# Antibody Fv mutations against an HNH endonuclease

The binder, an antibody Fv, covered a surface of an HNH endonuclease made of loops and short stretches of strand, with charged side chains set among prolines. All structures and outcomes described here were computed, and none was measured in an experiment.

Target sequence: MPPDVKFCYTCDSDEPHRPLTGKEKAWLKNRTGRRNVDEFLMCKAPSCRNVRTGFNKRPFDPVIRVPLPD

Starting Fv: VH: EVQLVQSGAEVKKPGASVKVSCKASGYTLTGFYIYWVRQAPGQGLEWIGEIDFYDGETNFNEKFKSRATLTVDTSTSTAYLELSSLRSEDTAVYYCARPGSKDYWGQGTLVTVSS VL: DIQMTQSPSSLSASVGDRVTITCKASQNIDDELAWFQQKPGKAPKGLIYSANILLSGVPSRFSGSGSGTDFTLTISSLQPEDFATYYCQQLDKKPLTFGQGTKVEIK

Computed backbone of the complex, before any changes:
């Protein structure tokens, strides 16, 4: 699948993004209280992990990043 | 254009602390991580940790967590690494970096720890 | 910690040669692998992230491949400015470990 290139608010640049994994979705649901987080994409730039939707480049304020696992 | 400018070289005795600064210019966004990486003479690269400029959240290499402090001052766009209880094996060039699809690296700060 | 093992530790090659450097992770890291170039006395410079995506401004002679545990950096036609040490780094789990480096020398 070609990378989903979208603007990343925190990188201030167009970056490849990917869908969240099941674990990441579970985390984001718990973090935000949302019932559905399937629309979120994570920035793949090194160490970024910022999240956006397809249309909303800044869905959260303050921004939310997927945690770097141990 | 984004630039990371680090503080100058330091010479320290064992047991002392050092604080290295990393000033970002030409880039006004908060919310990116600044990496800290070191390289001992003739050796490879070692990741120390990272800090989010937006909220000060950190991730550490556990090896350094008890002795390293990462901070940011958003008003001056400056990140800091403080390393305490220095030992001779802490002698290295310390780099800050902002990773991304275009990465930015500081010029490095040599910290020498000797008796 | 995830161990990153590069091969070879050093190599010599001629201008125009195809150079291949490998990096092996001690456990699955999916595609969370970056490559860096470092010249003596200089900071590292990113070349590739997510195993195969070139950073902005990196010449197209550089390419990356692999996933899981086995990764490769290829320089399709070595140039004199490619004399450097190359490092891989995994970005999957803390600590974000580097390989030990591969020194590329021009014959």
């Amino acid at each position: 699948m070609p990378p989903d290139v979208k603007f990343c608010y925190t990188c201030d640049s167009d970056e490849p993004h990917r869908p969240l994994t099941g674990k990441e979705k579970a985390w984001l649901k718990n973090r935000t209280g949302r019932r559905n987080v399937d629309e979120f994409l994570m920035c793949k730039a090194p160490s970024c992990r910022n999240v956006r939707t397809g249309f909303n480049k800044r869905p959260f304020d303050p921004v939310i990043r997927v945690p770097l696992p141990d | 254009e984004v630039q990371l400018v680090q503080s100058g070289a330091e010479v320290k005795k064992p047991g002392a602390s050092v604080k290295v600064s990393c000033k970002a210019s030409g880039y006004t966004l908060t919310g990116f991580y600044i990496y800290w990486v070191r390289q001992a003479p003739g050796q490879g690269l070692e990741w120390i940790g990272e800090i989010d400029f937006y909220d000060g959240e950190t991730n550490f290499n556990e090896k350094f967590k008890s002795r390293a402090t990462l901070t940011v001052d958003t008003s001056t766009s400056t990140a800091y690494l403080e390393l305490s209880s220095l030992r001779s094996e802490d002698t290295a060039v310390y780099y800050c970096a902002r990773p991304g699809s275009k990465d930015y690296w500081g010029q490095g700060t040599l910290v020498t720890v000797s008796s | 910690d995830i161990q990153m093992t590069q091969s070879p530790s050093s190599l010599s090659a001629s201008v125009g040669d195809r150079v291949t450097i490998t990096c092996k992770a001690s456990q699955n890291i999916d595609d969370e692998l970056a490559w860096f170039q470092q010249k003596p006395g200089k900071a590292p410079k990113g070349l590739i992230y997510s195993a195969n995506i070139l950073l902005s401004g990196v010449p197209s002679r550089f390419s990356g491949s692999g996933s899981g545990t086995d990764f490769t950096l290829t320089i399709s036609s070595l140039q004199p400015e490619d004399f450097a040490t190359y490092y891989c780094q995994q970005l999957d789990k803390k600590p974000l470990t580097f390989g030990q480096g591969t020194k590329v020398e021009i014959k």

Numbering runs sequentially along each chain, without an antibody scheme. Binder residues are marked heavy-chain or light-chain, and unmarked residues belong to the target. Each step was made on the running best, initially the starting Fv.

Step 1. Heavy-chain Y33V/K102L was paired with light-chain E32Y. Heavy-chain Tyr33 had rested on Ser47 and Arg65, heavy-chain Lys102 had no lasting contact, and light-chain Glu32 had grazed Arg18. Predicted affinity rose, and all three mutations were carried forward. Heavy-chain Val33 kept both contacts and heavy-chain Leu102 made none, while light-chain Tyr32 hydrogen-bonded to Arg18 and lay against Lys44. That tyrosine, offering both a hydroxyl and a flat ring, was the likeliest contributor, though it was not tested alone.

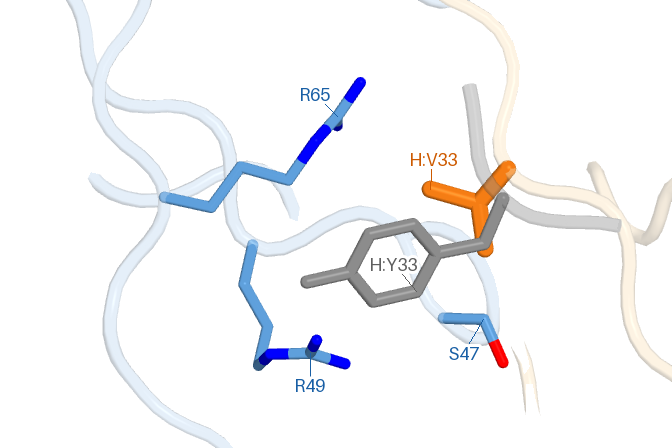
Heavy-chain Y33V beside Ser47, Arg49 and Arg65, with the old side chain gray, the new one orange and target residues blue. Throughout, dashed lines are the polar contacts of just the one model drawn; some don't hold up in repeat predictions, and the text doesn't count them.

Step 2. Heavy-chain Y54F came with light-chain Y49W/L96A. Heavy-chain Tyr54 had hydrogen-bonded to Asp61 and touched Pro62, light-chain Tyr49 had hydrogen-bonded to Glu15 and touched Pro16 and Pro46, and light-chain Leu96 had met Leu68. The change badly hurt predicted binding and was dropped. The complex could not be modelled reliably, so the loss of two hydroxyls and a hydrophobic contact was only a possible explanation.

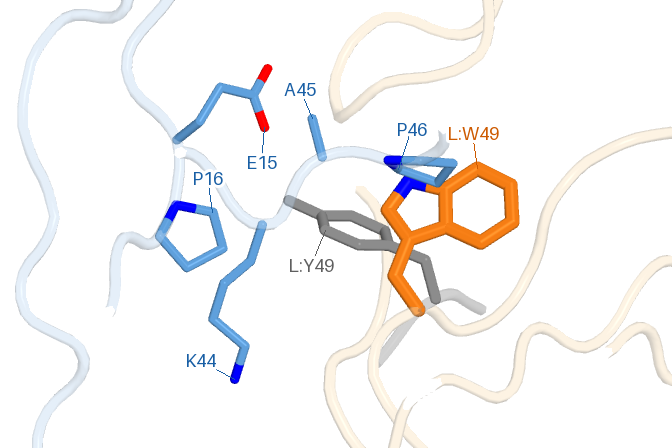
Light-chain Y49W with Glu15, Pro16 and Pro46.

Step 3. Heavy-chain G31I/G100Y/S101T replaced a glycine whose backbone bonded to Arg65, a glycine skimming Pro46 and a serine hydrogen-bonded to Glu15. With these in place, predicted binding was weaker than for the running best, which stood. The new side chains touched Thr10, Pro46, and Cys11 and Glu15, respectively, but both hydrogen bonds disappeared, as did one from heavy-chain Arg98 to the Cys11 backbone. Added bulk may have displaced CDR-H3.

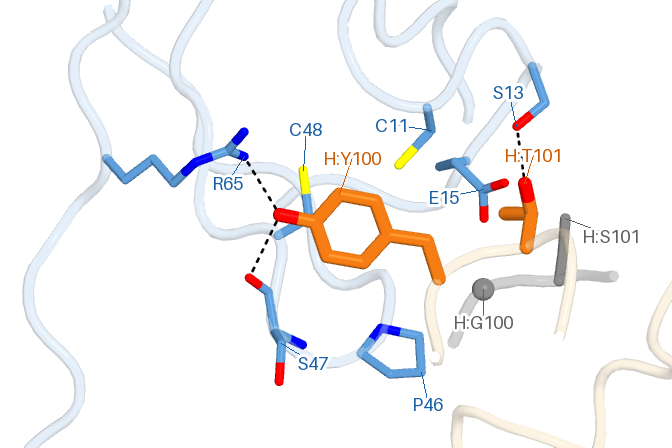
Heavy-chain G100Y/S101T with Cys11, Glu15 and Pro46.

Step 4. Heavy-chain Y35E/P99R accompanied light-chain Y49R. Heavy-chain Tyr35 had brushed Ser47, heavy-chain Pro99 had rested on Pro46, and light-chain Tyr49 had engaged Glu15, Pro16 and Pro46. This form was predicted to perform worse than the running best and was discarded. Heavy-chain Glu35 hydrogen-bonded to Ser47, both arginines touched Pro46, and light-chain Arg49 formed a salt bridge with Glu15. However, light-chain position 49 lost Pro16 and heavy-chain Ser101 lost Glu15. The new polar contacts perhaps failed to repay the cost of burying charges.

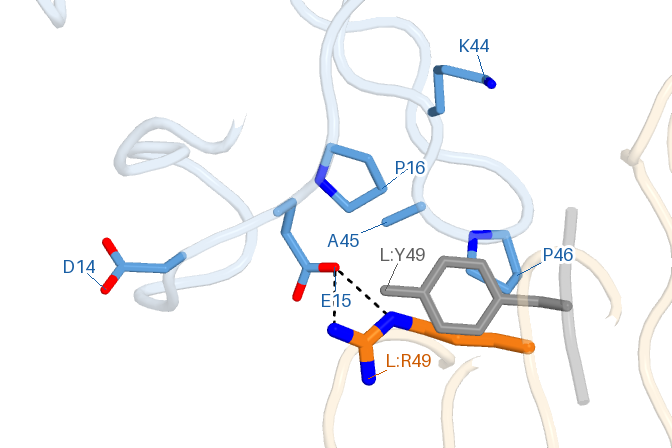
Light-chain Y49R with Glu15, Pro16 and Pro46.

Step 5. Heavy-chain V33E/D52F was combined with light-chain L91N. Heavy-chain Val33 had touched Ser47 and Arg65, heavy-chain Asp52 had formed a salt bridge with Arg65, and light-chain Leu91 had sat against Pro46. Predicted affinity fell sharply, and the set was abandoned. No trustworthy arrangement of the complex emerged. Placing polar groups at two hydrophobic contacts was a plausible cause.

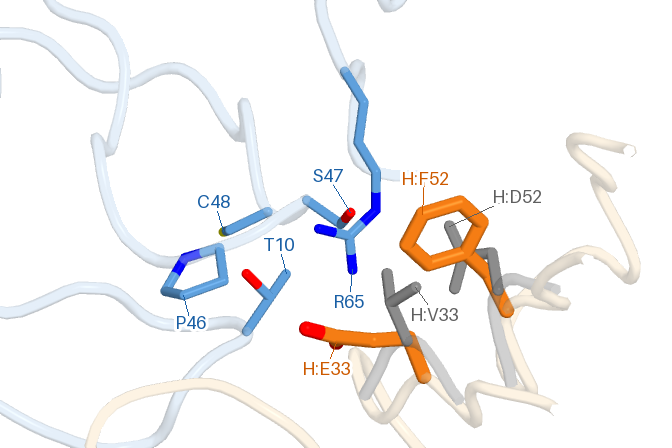
Heavy-chain V33E/D52F with Ser47 and Arg65.

Step 6. Heavy-chain Y54P and light-chain D31E altered the tyrosine contacting Asp61 and Pro62 and an aspartate paired with Lys44. The change hurt predicted binding severely and was not kept. Light-chain Glu31 preserved the salt bridge and heavy-chain Arg98 gained packing against Cys11, but heavy-chain Pro54 made no stable contact. Proline looked the likelier culprit, since it lacked reach and may have distorted CDR-H2.

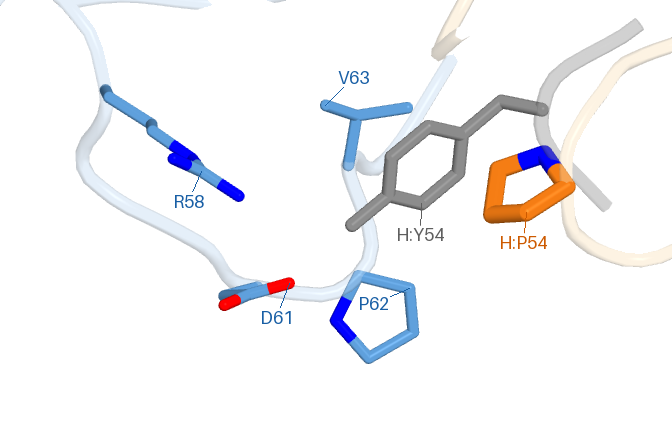
Heavy-chain Y54P with Asp61 and Pro62.

Step 7. Light-chain D92Y/K94R/L96H rewrote CDR-L3. Light-chain Asp92 had grazed Leu68 and Pro69, light-chain Lys94 had lain along Leu68 and Asp70 with a backbone bond to Pro69, and light-chain Leu96 had met Leu68. With these mutations, predicted binding was much weaker than for the running best, so they were dropped. The modelled placement was too uncertain to read. Larger or more polar side chains may have disrupted the fit around Leu68.

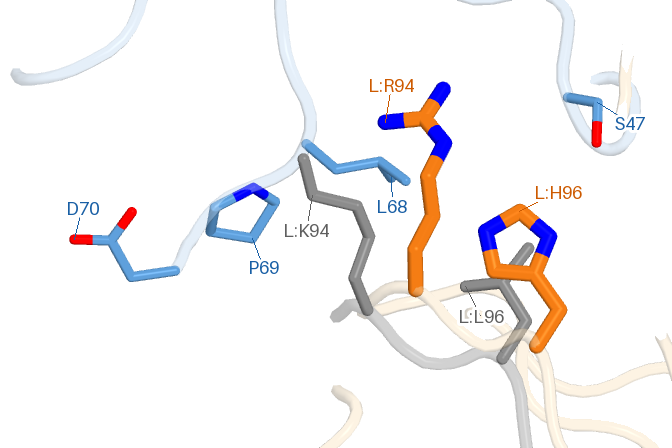
Light-chain K94R/L96H with Leu68, Pro69 and Asp70.

Step 8. Heavy-chain Y35Q/Y54F joined light-chain L96F, replacing residues that had contacted Ser47 (lightly), Asp61 and Pro62, and Leu68, respectively. This form performed far worse than the running best in the prediction and was discarded. Again there was no dependable structure. Every replacement of light-chain Leu96 had coincided with this result, suggesting a need for a close aliphatic fit, although heavy-chain Y54F was shared with step 2.

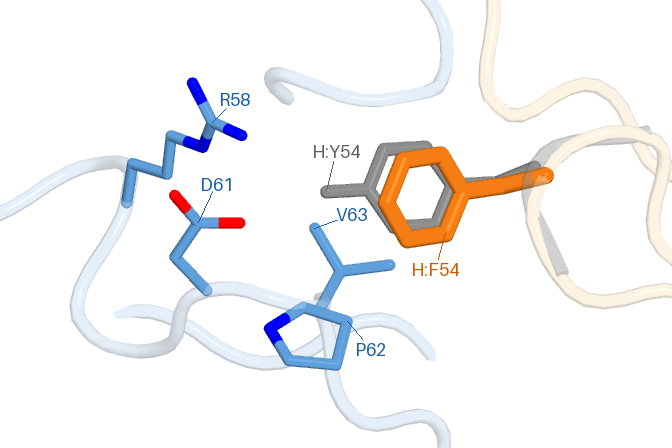
Heavy-chain Y54F with Asp61 and Pro62.

Step 9. Heavy-chain Y54E/G100P exchanged the tyrosine at Asp61 and Pro62 and the glycine near Pro46. Predicted affinity fell, and the running best stayed. Heavy-chain Glu54 only skimmed Arg58 and Val63. Heavy-chain Pro100 packed against Pro46, but CDR-H3 lost its hydrogen bonds to Cys11 and Glu15, and light-chain Tyr49 left Pro16. The loop may have needed glycine's small size or flexibility.

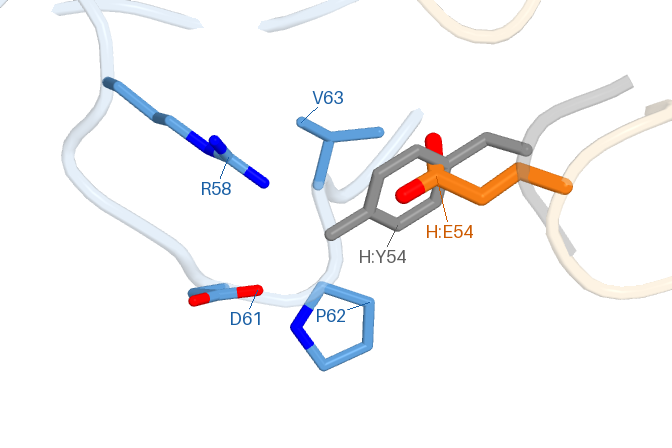
Heavy-chain Y54E with Arg58, Asp61, Pro62 and Val63.

Step 10. Heavy-chain D52F/P99L/S101R changed residues that had engaged Arg65, Pro46 and Glu15, respectively. The change was predicted to be neutral for binding and was not adopted. Heavy-chain Phe52 lay against Arg65 without the salt bridge, heavy-chain Leu99 kept Pro46, and heavy-chain Arg101 bonded to the Asp14 backbone, while heavy-chain Val33 lost Arg65. Gains and losses seemingly balanced, and heavy-chain D52F alone probably did not explain step 5.

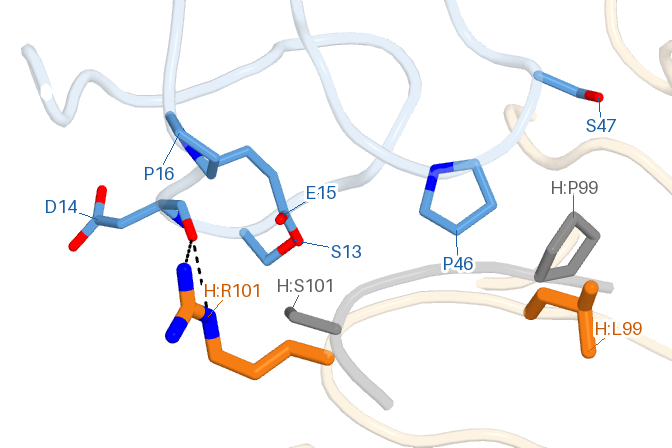
Heavy-chain P99L/S101R with Asp14, Glu15 and Pro46.

Step 11. Heavy-chain P99W/G100F/S101R replaced two residues at Pro46 and the serine bonded to Glu15. With these in place, modelled binding was weaker than for the running best, and they were dropped. Heavy-chain Trp99 kept Pro46, heavy-chain Phe100 met Cys11, and heavy-chain Arg101 merely brushed Cys11, Asp12 and Ser13. Elsewhere, packing against Arg65 and the bond to Asp61 were lost, suggesting that two large rings had shifted the binder.

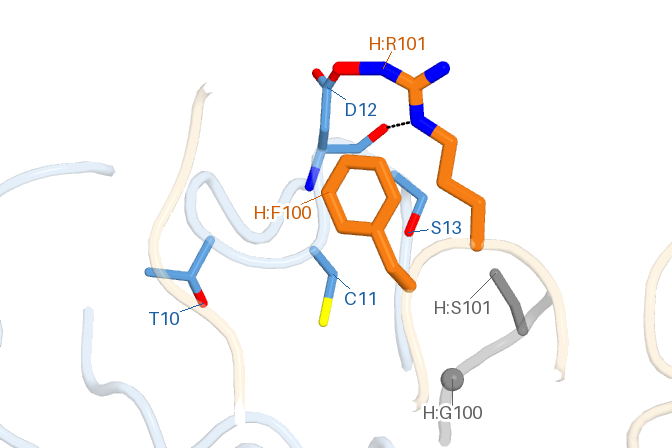
Heavy-chain G100F/S101R with Cys11, Asp12 and Ser13, the old binder laid onto the new pose.

Step 12. Heavy-chain D52Y/Y54E/S101R altered the partners of Arg65, of Asp61 and Pro62, and of Glu15. This form was predicted to perform better than the running best and replaced it. Heavy-chain Tyr52 lay against Arg65 and hydrogen-bonded to Arg49 and the Ser47 backbone. Heavy-chain Glu54 touched Val63 and took over the Arg65 salt bridge, while heavy-chain Arg101 paired with Glu15 and bonded to the Asp14 backbone. Heavy-chain Thr30 gained Tyr9, and heavy-chain Val33 lost Arg65. Unlike in step 9, the glutamate had no neighboring heavy-chain Asp52 competing for Arg65, which may explain its different behavior.

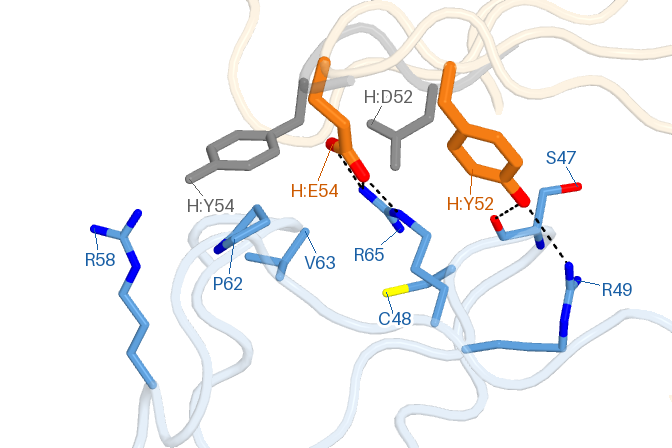
Heavy-chain D52Y/Y54E with Ser47, Arg49, Val63 and Arg65.

Step 13. Heavy-chain Y52F/E54T came with light-chain S50D. The heavy-chain pair had engaged Ser47, Arg49, Val63 and Arg65, and light-chain Ser50 had grazed Pro16 and Lys44. Predicted affinity held steady, and the running best remained. Heavy-chain Phe52 packed against Ser47 and Arg65, heavy-chain Thr54 made only faint contact, and light-chain Asp50 met Lys44. The ring may have mattered more than the lost polar bonds, or the light-chain contact may have compensated.

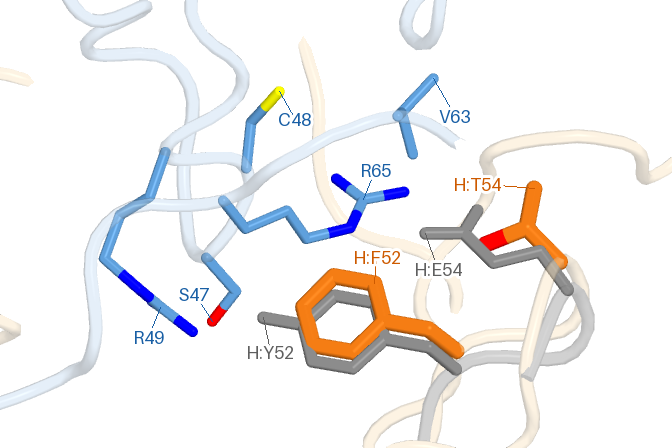
Heavy-chain Y52F/E54T with Ser47, Arg49, Val63 and Arg65.

Step 14. Heavy-chain G31L/F32S replaced a glycine lightly touching Thr10 and Arg65 and a phenylalanine with no persistent contact. The change helped predicted binding and was carried forward. Heavy-chain Leu31 nestled against Tyr9, Thr10 and Val63 and bonded through its backbone to Arg65, which heavy-chain Ser32 grazed. Contacts from heavy-chain Thr30 and Pro99 and from light-chain Lys93 to Pro69 lapsed. The leucine may have covered a hydrophobic patch, or the serine may have let CDR-H1 settle closer.

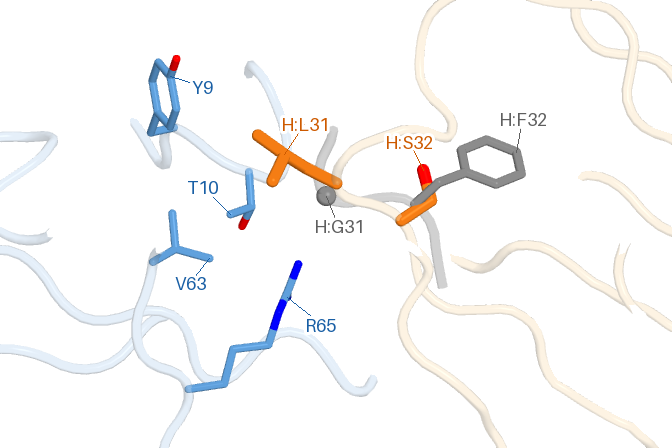
Heavy-chain G31L/F32S with Tyr9, Thr10, Val63 and Arg65.

Step 15. Heavy-chain L31G/D55N accompanied light-chain L91V. Heavy-chain Leu31 had covered Tyr9, Thr10 and Val63, heavy-chain Asp55 had no regular partner, and light-chain Leu91 had touched Pro46. Predicted binding was about the same as for the running best, which was retained. Heavy-chain Gly31 kept only the Arg65 backbone bond, heavy-chain Asn55 stayed free, and light-chain Val91 still met Pro46. Contacts with Cys11, Pro16 and Pro46 returned elsewhere, perhaps offsetting the loss. The leucine therefore could not be credited alone for step 14.

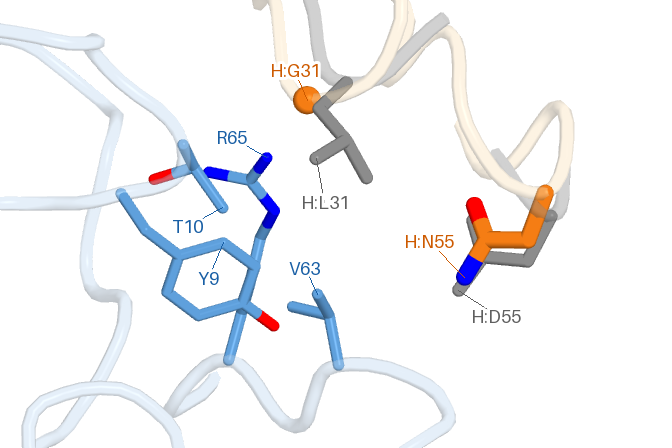
Heavy-chain L31G/D55N with Tyr9, Thr10, Val63 and Arg65.

Step 16. Heavy-chain V33F/Y52D/L102R changed a valine on Ser47, a tyrosine engaging Ser47 and Arg65, and a leucine without lasting contact. This form was predicted to perform far worse than the running best and was discarded. Heavy-chain Phe33 touched Ser47 and Arg65, and heavy-chain Arg102 found no partner. Heavy-chain Asp52 reclaimed the Arg65 salt bridge, heavy-chain Glu54 lost both Arg65 and Val63, and heavy-chain Tyr35 lost its bond to Ser47. This fitted competition between the two acids, possibly worsened by crowding from the phenylalanine.

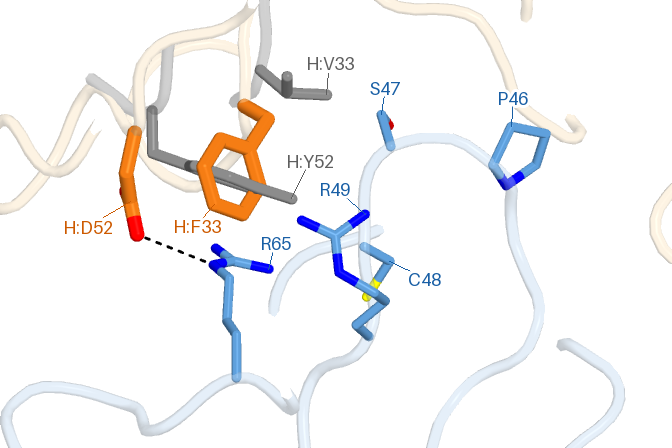
Heavy-chain V33F/Y52D with Ser47 and Arg65.

Step 17. Heavy-chain V33M joined light-chain Y32S/Y49W. Heavy-chain Val33 had touched Ser47, light-chain Tyr32 had engaged Arg18 and Lys44, and light-chain Tyr49 had bonded to Glu15 while touching Ala45 and Pro46. Predicted affinity fell, and the mutations were dropped. Heavy-chain Met33 and light-chain Trp49 preserved the packing, but light-chain Ser32 only brushed Lys44. Both tyrosine hydrogen bonds vanished and heavy-chain Tyr35 left Ser47, losses that probably outweighed new heavy-chain contacts with Glu15, Pro46 and Ser47.

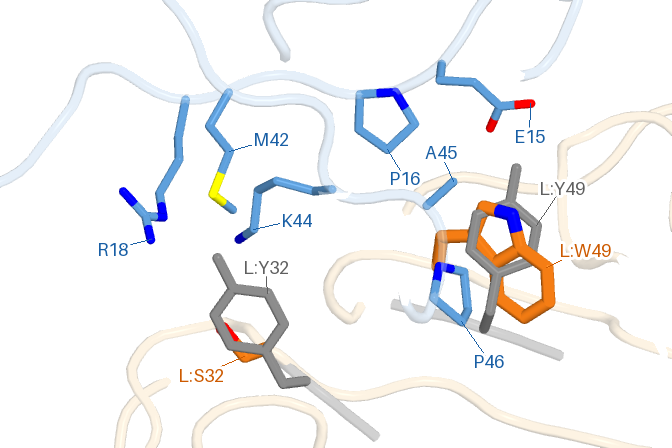
Light-chain Y32S/Y49W with Glu15, Arg18, Lys44 and Pro46.

The best design overall came from step 14, carrying heavy-chain G31L/F32S/Y33V/D52Y/Y54E/S101R/K102L and light-chain E32Y. It had a confidently modelled interface and was predicted to bind far better than the starting Fv.

Final Fv: VH: EVQLVQSGAEVKKPGASVKVSCKASGYTLTLSVIYWVRQAPGQGLEWIGEIYFEDGETNFNEKFKSRATLTVDTSTSTAYLELSSLRSEDTAVYYCARPGRLDYWGQGTLVTVSS VL: DIQMTQSPSSLSASVGDRVTITCKASQNIDDYLAWFQQKPGKAPKGLIYSANILLSGVPSRFSGSGSGTDFTLTISSLQPEDFATYYCQQLDKKPLTFGQGTKVEIK

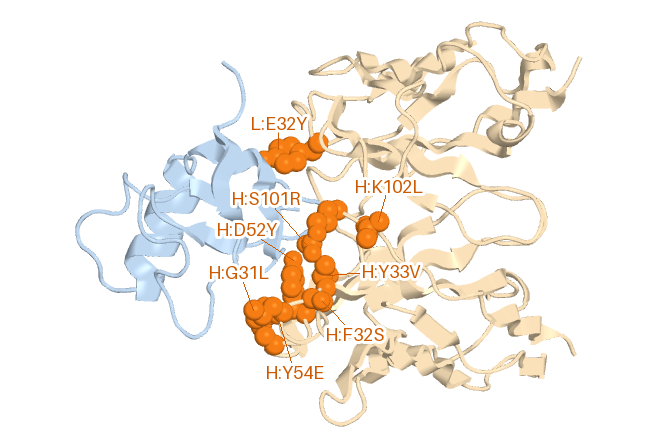
The whole final complex, with the target pale blue, the binder pale orange and side chains that differ from the start as orange spheres.

Around Ser47 and Arg65, the predictions favored a compact heavy-chain Val33, hydrogen bonds from heavy-chain Tyr35 and Glu50, and an aromatic ring at heavy-chain position 52 beside Glu54 of the same chain. Heavy-chain Leu31 covered Tyr9, Thr10 and Val63 but appeared replaceable, and heavy-chain Arg101 had no steady contact in the final model. On the light chain, they favored tyrosines at 32 and 49 for Arg18 and Glu15, an acid at 31 for Lys44, an aliphatic residue at 91 for Pro46, and lysine at 94 with leucine at 96 along Leu68 to Asp70.

Since mutations always came in groups, the cautions were also inferences. The predictions favored avoiding acids at both heavy-chain 52 and 54, proline at heavy-chain 54, larger or charged replacements for heavy-chain Val33, and any replacement of heavy-chain Gly100 or of light-chain Tyr49 or Leu96.